# An antibody Fv against a chromo shadow domain-containing protein

The target is a chromo shadow domain-containing protein from Acrobeloides nanus, and the sequence used may represent a single domain of it. The site is a set of strands bearing hydrophobic side chains and lysines, together with nearby helix and loop residues. All structures are computed, and changes in binding are judged in silico, without measurement.

Target sequence: NEPTQKKATVETPKEKPKESYGITRSDAVDFIIGVKKDEHDEELEALVKYKNGNDEFIPTSIVAELAPKDLIQYYESRLRFLQA

Starting Fv: VH: EVQLQQSGPELVRPGASMKISCKASGYTFTGFNMNWVKQSHGKNLEWIGLINFLKGGTSYNQKFKGKATLTVDKSSSTAYMELLSLTSEDSAVYYCARIPILILNEEDENYWGQGTTLTVSS VL: QAVVTQESALTTSPGETVTLTCRSSTGAGITGHHTNWVQEKPDHLFTGLIGGDNNRSPGVPARFSGSLIGDKAALTITGAQTEDEAIYFCALLYSGHWVFGGGTKLTVL

Predicted starting complex, target first:
């Protein structure tokens, strides 16, 4: 009796794109070059630079799952603390 | 205010190497990439590559791999581009620039250095 | 190899509205390329005008605006001034690389 109702960590629309990303194949992330909105203006994509020299845009939801420290480091580098 | 101050003009001989500096001020340097751009004959612009101040990671236009090497010195807030094995085709004006991908706040704006003229002559 | 195309030259008059365009040769449309617009004045004075398709840099006059129109990115100058005579470049982002257009020489007579 194996309940597989979970989650489904892999949603339907991301299943195919997820397999195509180098981060899914454990390619080492060097740094995140930048973040943009996708072409539907609904989600964020990160431009990931790999240590092997390749780069690609990856949804930040996937980066958060597979390389969270790199995404956190990027966001921390962009933080500003406002003065009251 | 954001300022990108580049090193002055250079006259060098073919086969030499040279390094252009770009000192950044007026913003938190670790949060941004520094881009480098070549302007040939006073009009054509070509992107050379970028370097991340935080990790020193680079991304290059394939055309300039082996020609340009990008580095940073975080302690002096200075980015460098070294050009190797110079030929007359490398004569151009070179710029450092902040060219944002996503605009998150007003500090994500497009800023350019004043340019560094390189002349390679025998 | 991506080519970014701009008008080579345009002429306008003070007070008129002029639109400069920027398009990709790849046929992939203009959305998602995060257009940047820069102005070049003599001698090699570059001023960033627009980033992220439509975000005006601080200090850039409000008469400059960026937009996407059909398959093109556009820089519109509403009420052109004589000091707007310059060369205008766009840059499009392709897979982590910026590709510049050839520049549009704007003459204001």
């Amino acid at each position: 009796n194996e309940p597989t109702q979970k989650k489904a960590t892999v949603e339907t629309p991301k299943e195919k794109p997820k397999e195509s990303y180098g981060i899914t194949r454990s390619d080492a992330v060097d740094f995140i070059i930048g973040v943009k909105k996708d072409e539907h203006d609904e989600e964020l994509e990160a431009l990931v630079k790999y240590k092997n020299g390749n780069d690609e845009f990856i949804p930040t939801s996937i980066v958060a799952e597979l390389a969270p420290k790199d995404l956190i480091q990027y966001y921390e580098s962009r933080l500003r603390f406002l003065q009251a | 205010e954001v300022q990108l101050q580049q090193s002055g003009p250079e006259l060098v001989r073919p086969g030499a190497s040279m390094k252009i500096s770009c000192k950044a001020s007026g913003y938190t340097f670790t949060g941004f990439n520094m881009n480098w751009v070549k302007q040939s004959h006073g009009k054509n612009l070509e992107w050379i590559g970028l370097i991340n101040f935080l990790k020193g990671g680079t991304s290059y236009n394939q055309k300039f791999k082996g020609k340009a090497t990008l580095t940073v010195d975080k302690s002096s807030s200075t980015a460098y581009m070294e050009l190797l094995s110079l030929t007359s085709e490398d004569s151009a004006v070179y710029y450092c620039a902040r060219i944002p991908i996503l605009i998150l706040n007003e500090e994500d704006e497009n800023y350019w250095g004043q340019g560094t003229t390189l002349t390679v002559s025998s | 190899q991506a080519v970014v195309t701009q008008e080579s030259a345009l002429t306008t008059s003070p007070g008129e509205t002029v639109t400069l365009t920027c398009r990709s040769s790849t046929g992939a449309g203009i959305t998602g390329h995060h257009t940047n617009w820069v102005q070049e004045k003599p001698d090699h004075l570059f001023t960033g005008l627009i980033g992220g398709d439509n975000n005006r840099s601080p200090g850039v006059p409000a008469r400059f605006s960026g937009s996407l129109i059909g398959d093109k990115a556009a820089l519109t100058i509403t009420g052109a001034q004589t000091e707007d005579e310059a060369i205008y470049f766009c840059a499009l982002l392709y897979s982590g690389h910026w590709v510049f257009g050839g520049g549009t020489k704007l003459t204001v007579l």

Numbering is sequential along each chain and follows no antibody scheme. Binder residues are marked heavy or light, and unmarked residues belong to the target.

In the starting model, CDR-H2 lies against Phe31, Ile33, Lys49 and Gln73, while heavy Asn33 of CDR-H1 hydrogen-bonds to the Ile33 backbone. CDR-H3 covers Val35 and Lys36 and forms salt bridges with Arg78 and Arg80. CDR-L1 meets Lys36 and Glu39. This Fv is the first baseline, the best design so far, from which each new design is made and against which it is judged.

(1) In the heavy Leu54Thr/Asp108Gly variant, predicted recognition of the target is about equal to that of the baseline. The shorter side chain at heavy 54, in CDR-H2, trades contact with Gln73 for Ser77, and glycine in CDR-H3 gives up the salt bridge to Arg78. Heavy Ile103 gains Lys36 as light Thr31 loses Glu39. The salt bridge appears dispensable in this combination, and the baseline stands.

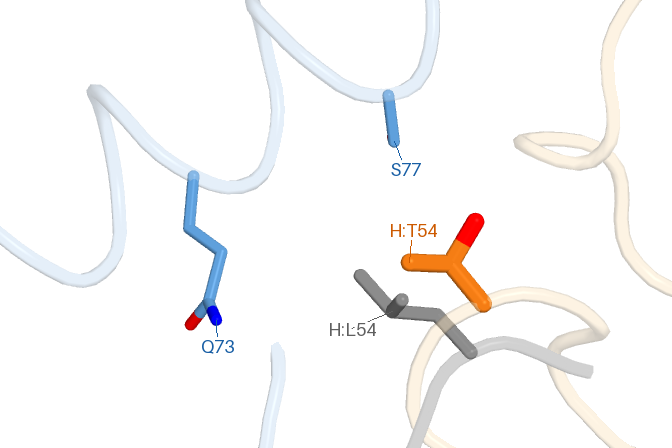
Heavy Leu54Thr beside Gln73 and Ser77, with the old side chain in gray, the new one in orange and target residues in blue. In every panel, a dashed line is a polar contact in that particular model; the text goes by what most predictions agree on, which may be fewer bonds.

(2) The binder carrying heavy Gly31Asn/Leu102Arg is predicted to underperform the baseline. Heavy Gly31 of CDR-H1 had grazed Ser77 and Arg78, and heavy Leu102 of CDR-H3 had rested on Val35 and Lys36. The variant cannot be placed reliably, so its contacts are unknown. An arginine among the target's lysines could be repelled, but this is conjecture. Neither change is kept.

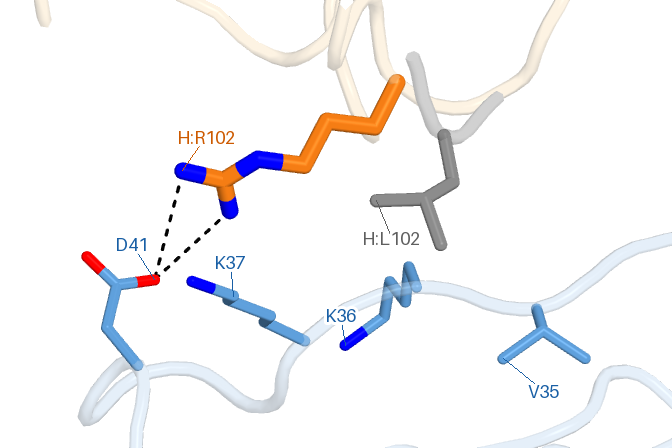
Heavy Leu102Arg with Val35, Lys36, Lys37 and Asp41.

(3) The variant with heavy Thr58Lys and light Gly32Asp/Ser95Ile is set against the baseline, and its computed binding is indistinguishable. In CDR-L3, light Ile95 lies against Asp55 and Phe57, which serine only brushed, and heavy Ile101 gains Ile33. Light Asp32, however, brings a negative charge near Glu39, and heavy 58 stays marginal to Phe31 and Lys49. Added packing and repulsion may cancel, and the baseline is unchanged.

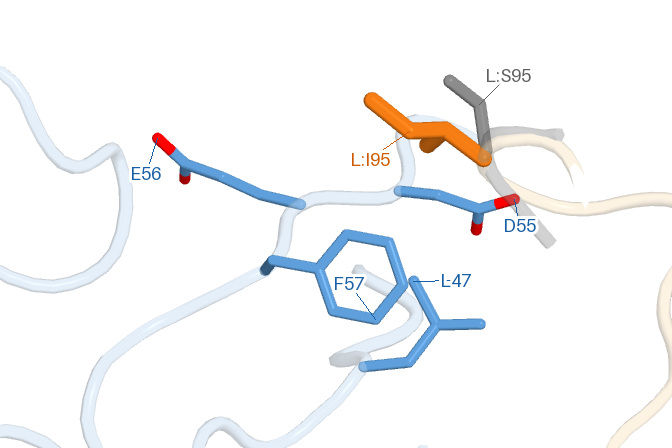
Light Ser95Ile with Leu47, Asp55, Glu56 and Phe57, the old binder superposed on the new pose.

(4) Following heavy Ile101Leu and light Gly32Ala, the complex is predicted to be more stable. In CDR-H3, isoleucine had leaned on Lys36, whereas leucine reaches Gly34 and Leu47. Branching one carbon farther from the backbone may let it settle better on this nonpolar patch. In CDR-L1, light Ala32 holds no lasting contact and light Thr31 leaves Glu39. The effects cannot be separated, and both changes enter the baseline.

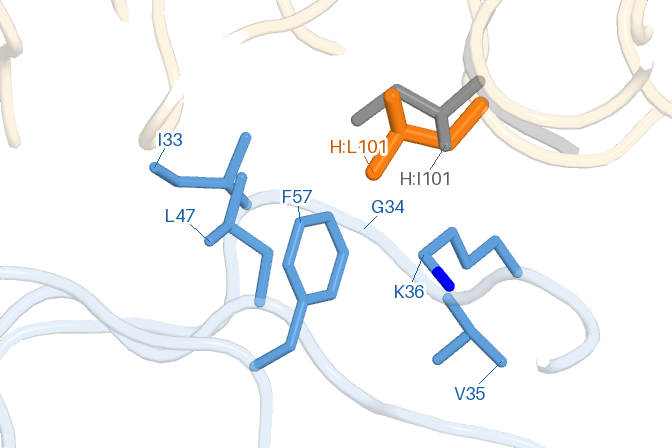
Heavy Ile101Leu with Ile33, Gly34, Lys36, Leu47 and Phe57.

(5) With heavy Gly31Asn and light Leu93Trp, modelled recognition is poorer than in the baseline. Heavy Asn31 packs against Ser77 and hydrogen-bonds to its backbone, while its own backbone bonds to Arg78. In CDR-L3, tryptophan extends the leucine's contact with Phe57 to Ile33 and Leu47. Both positions gain contacts, so these do not explain the decline. The changes are dropped.

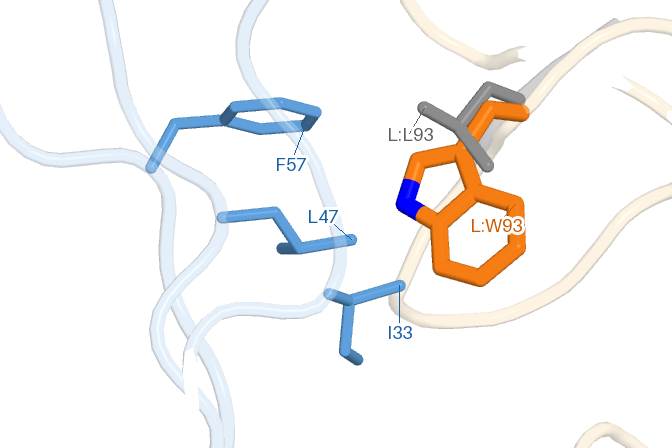
Light Leu93Trp with Ile33, Leu47 and Phe57, the old binder superposed on the new pose.

(6) The design bearing heavy Leu54Arg/Glu107Asp roughly matches the baseline in predicted binding. Arginine lies on Gln73 as leucine did, and the shorter acid in CDR-H3 preserves the salt bridge to Arg80. Heavy Leu101 gains Phe57, while heavy Lys55 and heavy Leu102 lose packing with Gln73 and Val35, respectively. Either acid seems able to reach the flexible arginine. The baseline is retained.

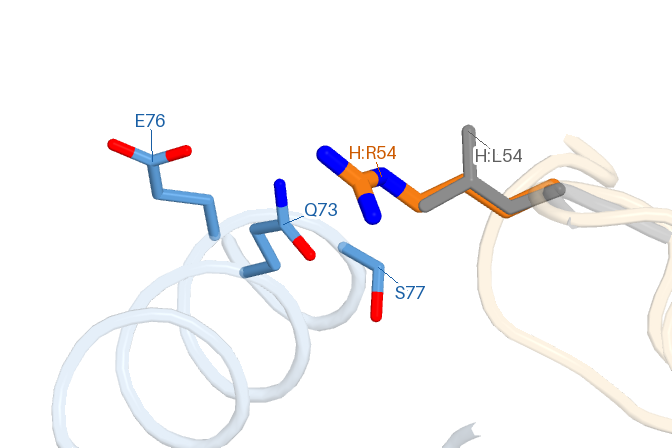
Heavy Leu54Arg with Gln73, Glu76 and Ser77.

(7) When heavy Gly31Asp/Ser59Ala with light His34Tyr is compared with the baseline, its computed binding is far inferior. Heavy Asp31 gains a salt bridge to Arg80 and contacts with Ser77 and Arg78, but alanine in CDR-H2 cannot keep the serine's hydrogen bond to Lys49. Light Tyr34 in CDR-L1 still rests on Lys36, exchanging a hydrogen bond to it for one to the Lys37 backbone. The pose also shifts, which suggests that the new contacts come at a cost to overall fit. None is adopted.

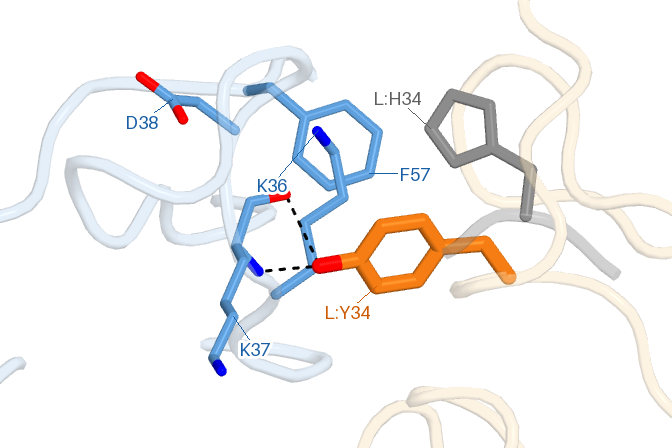
Light His34Tyr with Lys36, Lys37, Asp38 and Phe57.

(8) After heavy Phe32Tyr/Leu50Trp and light His33Lys, the modelled complex is much less stable. In the baseline, heavy Phe32 lies on Arg78, heavy Leu50 lies on Phe31, and light His33 touches Lys37 and hydrogen-bonds to Asp41. No dependable pose emerges for the variant. Tryptophan may crowd Phe31, or lysine may be unwelcome beside Lys37. All three are discarded.

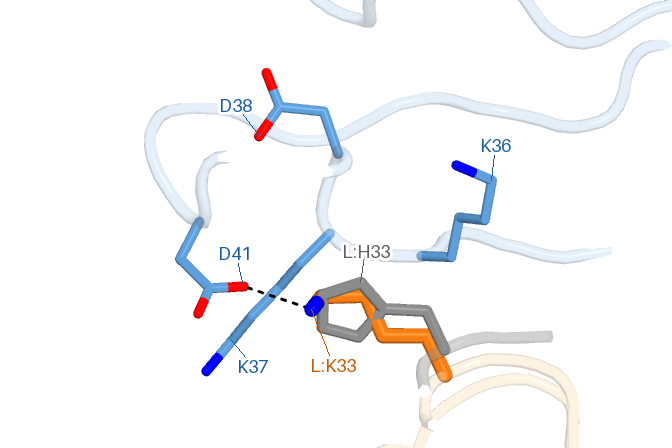
Light His33Lys with Lys36, Lys37, Asp38 and Asp41.

(9) In the variant with heavy Leu102Gln and light Thr31Ser, predicted recognition is improved. Glutamine gives up the leucine's packing and backbone hydrogen bond with Val35, but stays on Lys36 and bonds to the Lys37 backbone. Its neutral amide plausibly suits this basic stretch better than the arginine of design 2. Heavy Leu101 adds Lys36 and Phe57, and heavy Leu104 adds Lys37, although heavy Lys55 loses a hydrogen bond to Gln73. Light Ser31 has no persistent contact. The pair is carried forward.

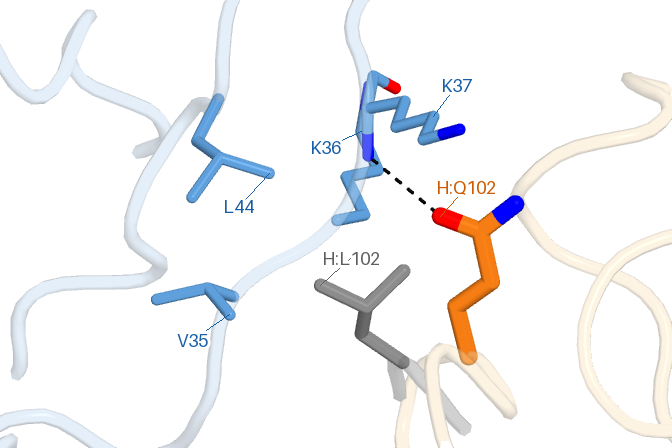
Heavy Leu102Gln with Val35, Lys36, Lys37 and Leu44.

(10) The binder with heavy Phe32Tyr/Leu54Phe and light Leu93Tyr is expected to bind less well than the baseline. Heavy Tyr32 remains on Arg78, and heavy Phe54 spans Gln73 and Ser77. Light Tyr93 keeps Phe57 and adds Leu47 and a hydrogen bond to Asp55, while heavy Leu101 loses Val35. As in design 5, a ring at light 93 may intrude on the patch used by heavy Leu101. The baseline stays.

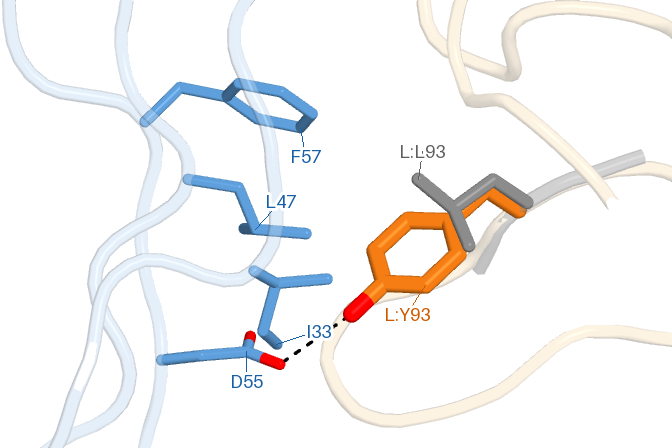
Light Leu93Tyr with Ile33, Leu47, Asp55 and Phe57.

(11) Set against the baseline, the variant with heavy Phe32Tyr and light Gly29Ile shows inferior computed binding. Tyrosine again lies on Arg78, and light 29 stays clear of the target. Heavy Gly31 gains a backbone bond to Arg78, heavy Leu101 trades Lys36 for Leu47, and light His34 loses Phe57. These exchanges offer no clear cause, though replacing a glycine could strain CDR-L1. Neither change is retained.

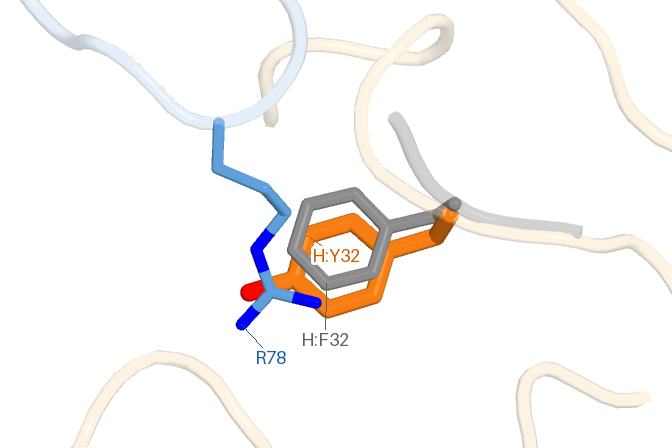
Heavy Phe32Tyr beside Arg78.

(12) Following heavy Phe32Gln/Asn52Asp, the complex is predicted to be about equally stable. Glutamine only skims Arg78, where the ring had packed, and aspartate in CDR-H2 meets Phe31 as the similarly shaped asparagine did. The ring on Arg78 therefore seems inessential, at least in this pairing. The baseline is unchanged.

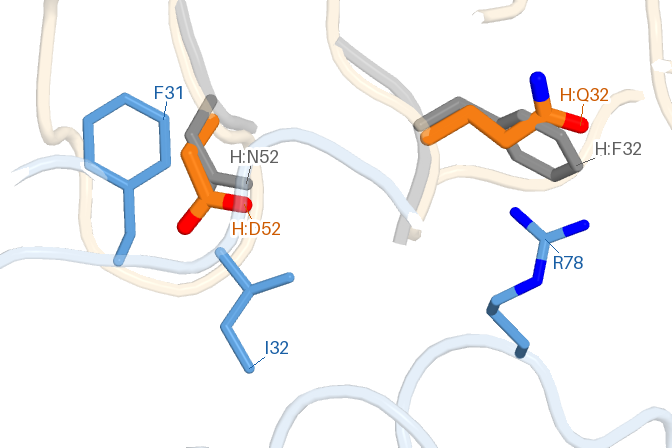
Heavy Phe32Gln/Asn52Asp with Phe31, Ile32 and Arg78.

(13) With heavy Thr28Ile/Asn52Phe, modelled recognition is poorer than in the baseline. Isoleucine in CDR-H1 turns a glancing contact with Arg80 into packing, and phenylalanine remains against Phe31. The contacts reveal no loss, but the tolerance of aspartate in design 12 suggests that heavy 52 may suit a compact residue. Both changes are set aside.

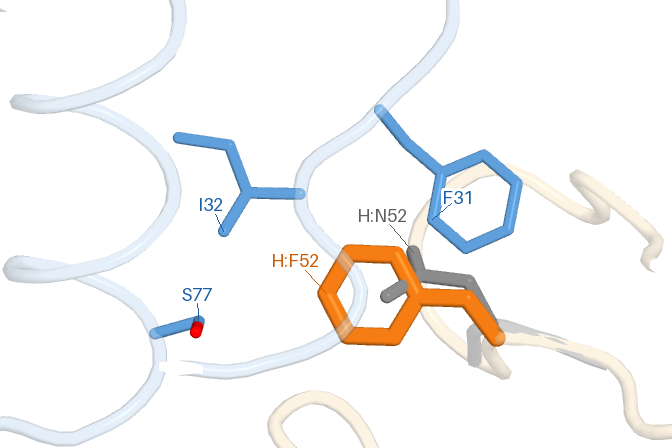
Heavy Asn52Phe with Phe31, Ile32 and Ser77.

(14) The design carrying heavy Asn33Tyr/Ser59Asp falls far short of the baseline in predicted binding. It replaces two hydrogen-bonding residues, the asparagine directed at the Ile33 backbone and the serine directed at Lys49, and its pose is too uncertain to interpret. Tyrosine may be too large for a place so near the target's main chain, though the aspartate could also contribute. Neither is kept.

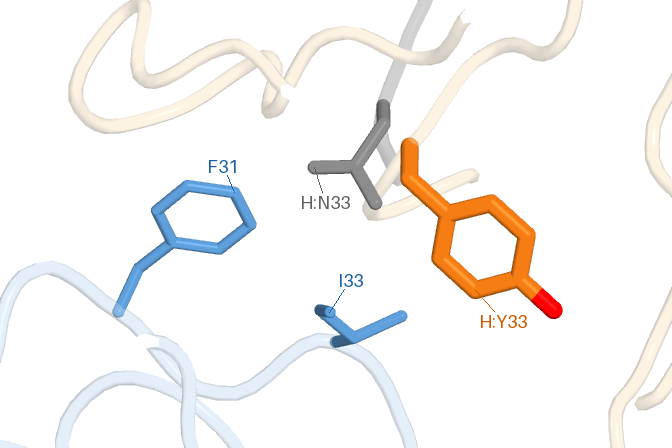
Heavy Asn33Tyr with Phe31 and Ile33.

(15) The variant with heavy Phe32Lys/Leu50Glu and light Leu93Ile is compared with the baseline, and its computed binding proves much weaker. Heavy Lys32 leaves Arg78 for Ser77, heavy Glu50 sets a charged group against Phe31, and light Ile93 loses Phe57 and scarcely reaches Leu47. Heavy Asn33 and heavy Lys55 gain contacts along the strand from Asp30 to Ile32, but heavy Ser59 loses packing on Lys49. Poorer cover for the two aromatic rings is a likely cause, and the design is dropped.

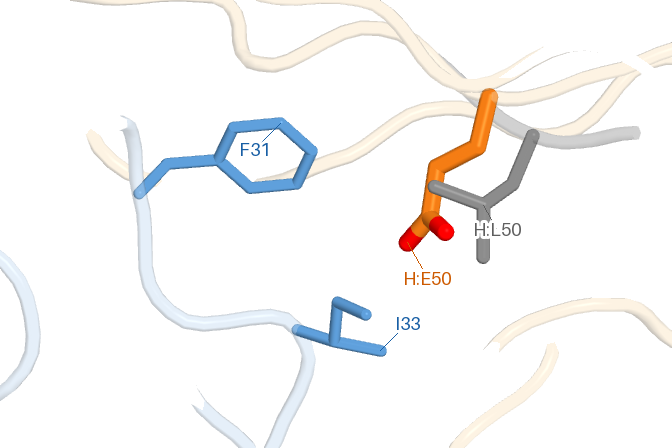
Heavy Leu50Glu with Phe31 and Ile33.

(16) After heavy Phe32His/Gly57Ser/Thr58Val, the modelled complex is less stable. Histidine hydrogen-bonds to Arg78 in place of packing, and the heavy Gly31 backbone bonds to it too. In CDR-H2, heavy Ser57 bonds to Asp30 and rests on Phe31, both of which glycine only grazed, while heavy 58 remains peripheral. Heavy Lys55 loses its salt bridge to Asp70, which may outweigh the new bonds. The baseline holds.

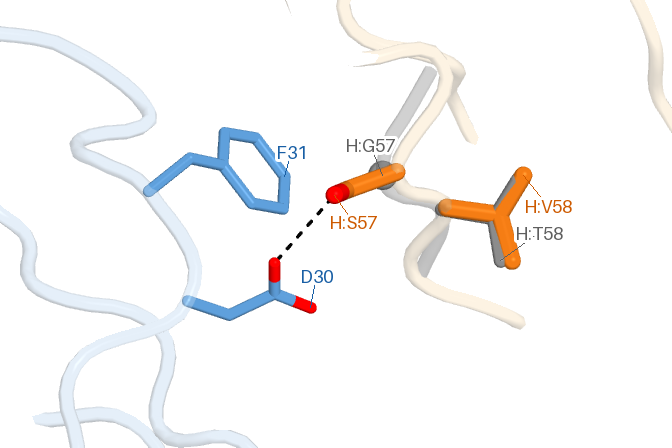
Heavy Gly57Ser/Thr58Val with Asp30 and Phe31.

(17) In the heavy Asn33Ser/Ser59His variant, predicted recognition is poorer. Serine, apparently too short, loses the bond to the Ile33 backbone. Histidine still lies on Lys49 but hydrogen-bonds to Asp55 instead. Heavy Thr58 gains a backbone bond to Lys49, heavy Tyr27 replaces heavy Glu107 in packing on Arg80, and heavy Leu101 exchanges Val35 and Lys36 for Leu47. The original hydrogen bonds may seat the binder better, and the changes are not adopted.

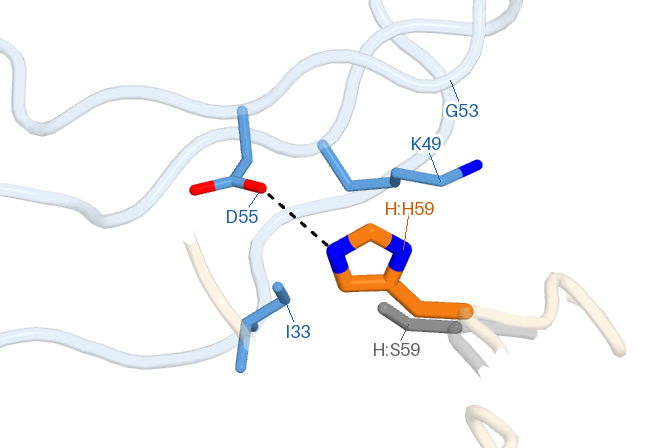
Heavy Ser59His with Ile33, Lys49, Gly53 and Asp55.

(18) The binder carrying heavy Phe53Pro and light Ile30Thr/His34Val is predicted to outperform the baseline. Neither heavy 53 nor light 30 engages the target steadily, before or after, and light Val34 keeps Lys36 while releasing Phe57. Heavy Leu101 moves from Lys36 to Leu47, heavy Lys55 packs against Asp30, and heavy Gly31 gains a backbone bond to Arg78. The benefit may be indirect, with proline stiffening CDR-H2 or valine leaving room for CDR-H3. All three changes are kept.

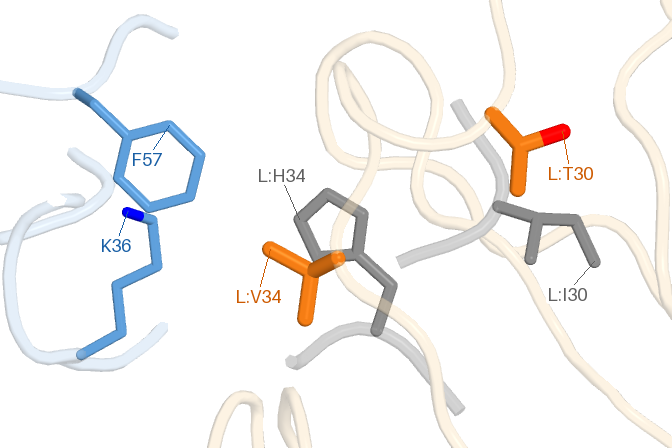
Light Ile30Thr/His34Val with Lys36 and Phe57.

Design 18 is the best overall, with a confidently modelled interface and predicted binding far better than that of the starting Fv. It carries heavy Phe53Pro/Ile101Leu/Leu102Gln and light Ile30Thr/Thr31Ser/Gly32Ala/His34Val.

Final Fv: VH: EVQLQQSGPELVRPGASMKISCKASGYTFTGFNMNWVKQSHGKNLEWIGLINPLKGGTSYNQKFKGKATLTVDKSSSTAYMELLSLTSEDSAVYYCARIPLQILNEEDENYWGQGTTLTVSS VL: QAVVTQESALTTSPGETVTLTCRSSTGAGTSAHVTNWVQEKPDHLFTGLIGGDNNRSPGVPARFSGSLIGDKAALTITGAQTEDEAIYFCALLYSGHWVFGGGTKLTVL

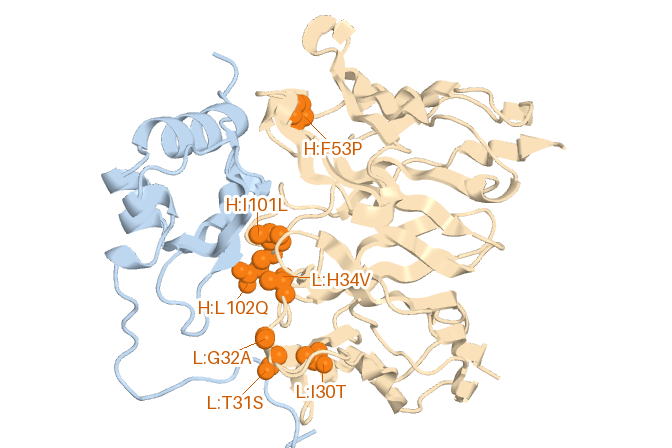
The final complex, with the target in pale blue, the binder in pale orange and side chains that differ from the start as orange spheres.

Since no change is tested alone, the target's preferences are inferred from combinations. The predictions favor moderately sized aliphatic residues on its hydrophobic strands: heavy Leu101 over Gly34, Val35, Leu47 and Phe57, light Leu93 on Phe57, and heavy Leu50 on Phe31 beside a compact heavy 52. Along Lys36 and Lys37 they favor uncharged partners, namely heavy Gln102, heavy Leu104 and light Val34.

Polar contacts complete the favored interface. Heavy Asn33 bonds to the Ile33 backbone, heavy Ser59 to Lys49, and heavy Lys55 to Asp70 and the Asp30 backbone. An acid at heavy 107 pairs with Arg80, while the contacts of heavy Phe32 and heavy Asp108 with Arg78 appear more negotiable. The predictions argue against added bulk at heavy 31, aromatic rings at heavy 33, 50 and 52 or light 93, an acid at heavy 50, and arginine at heavy 102. Extra contacts alone are a poor guide to predicted binding at this site.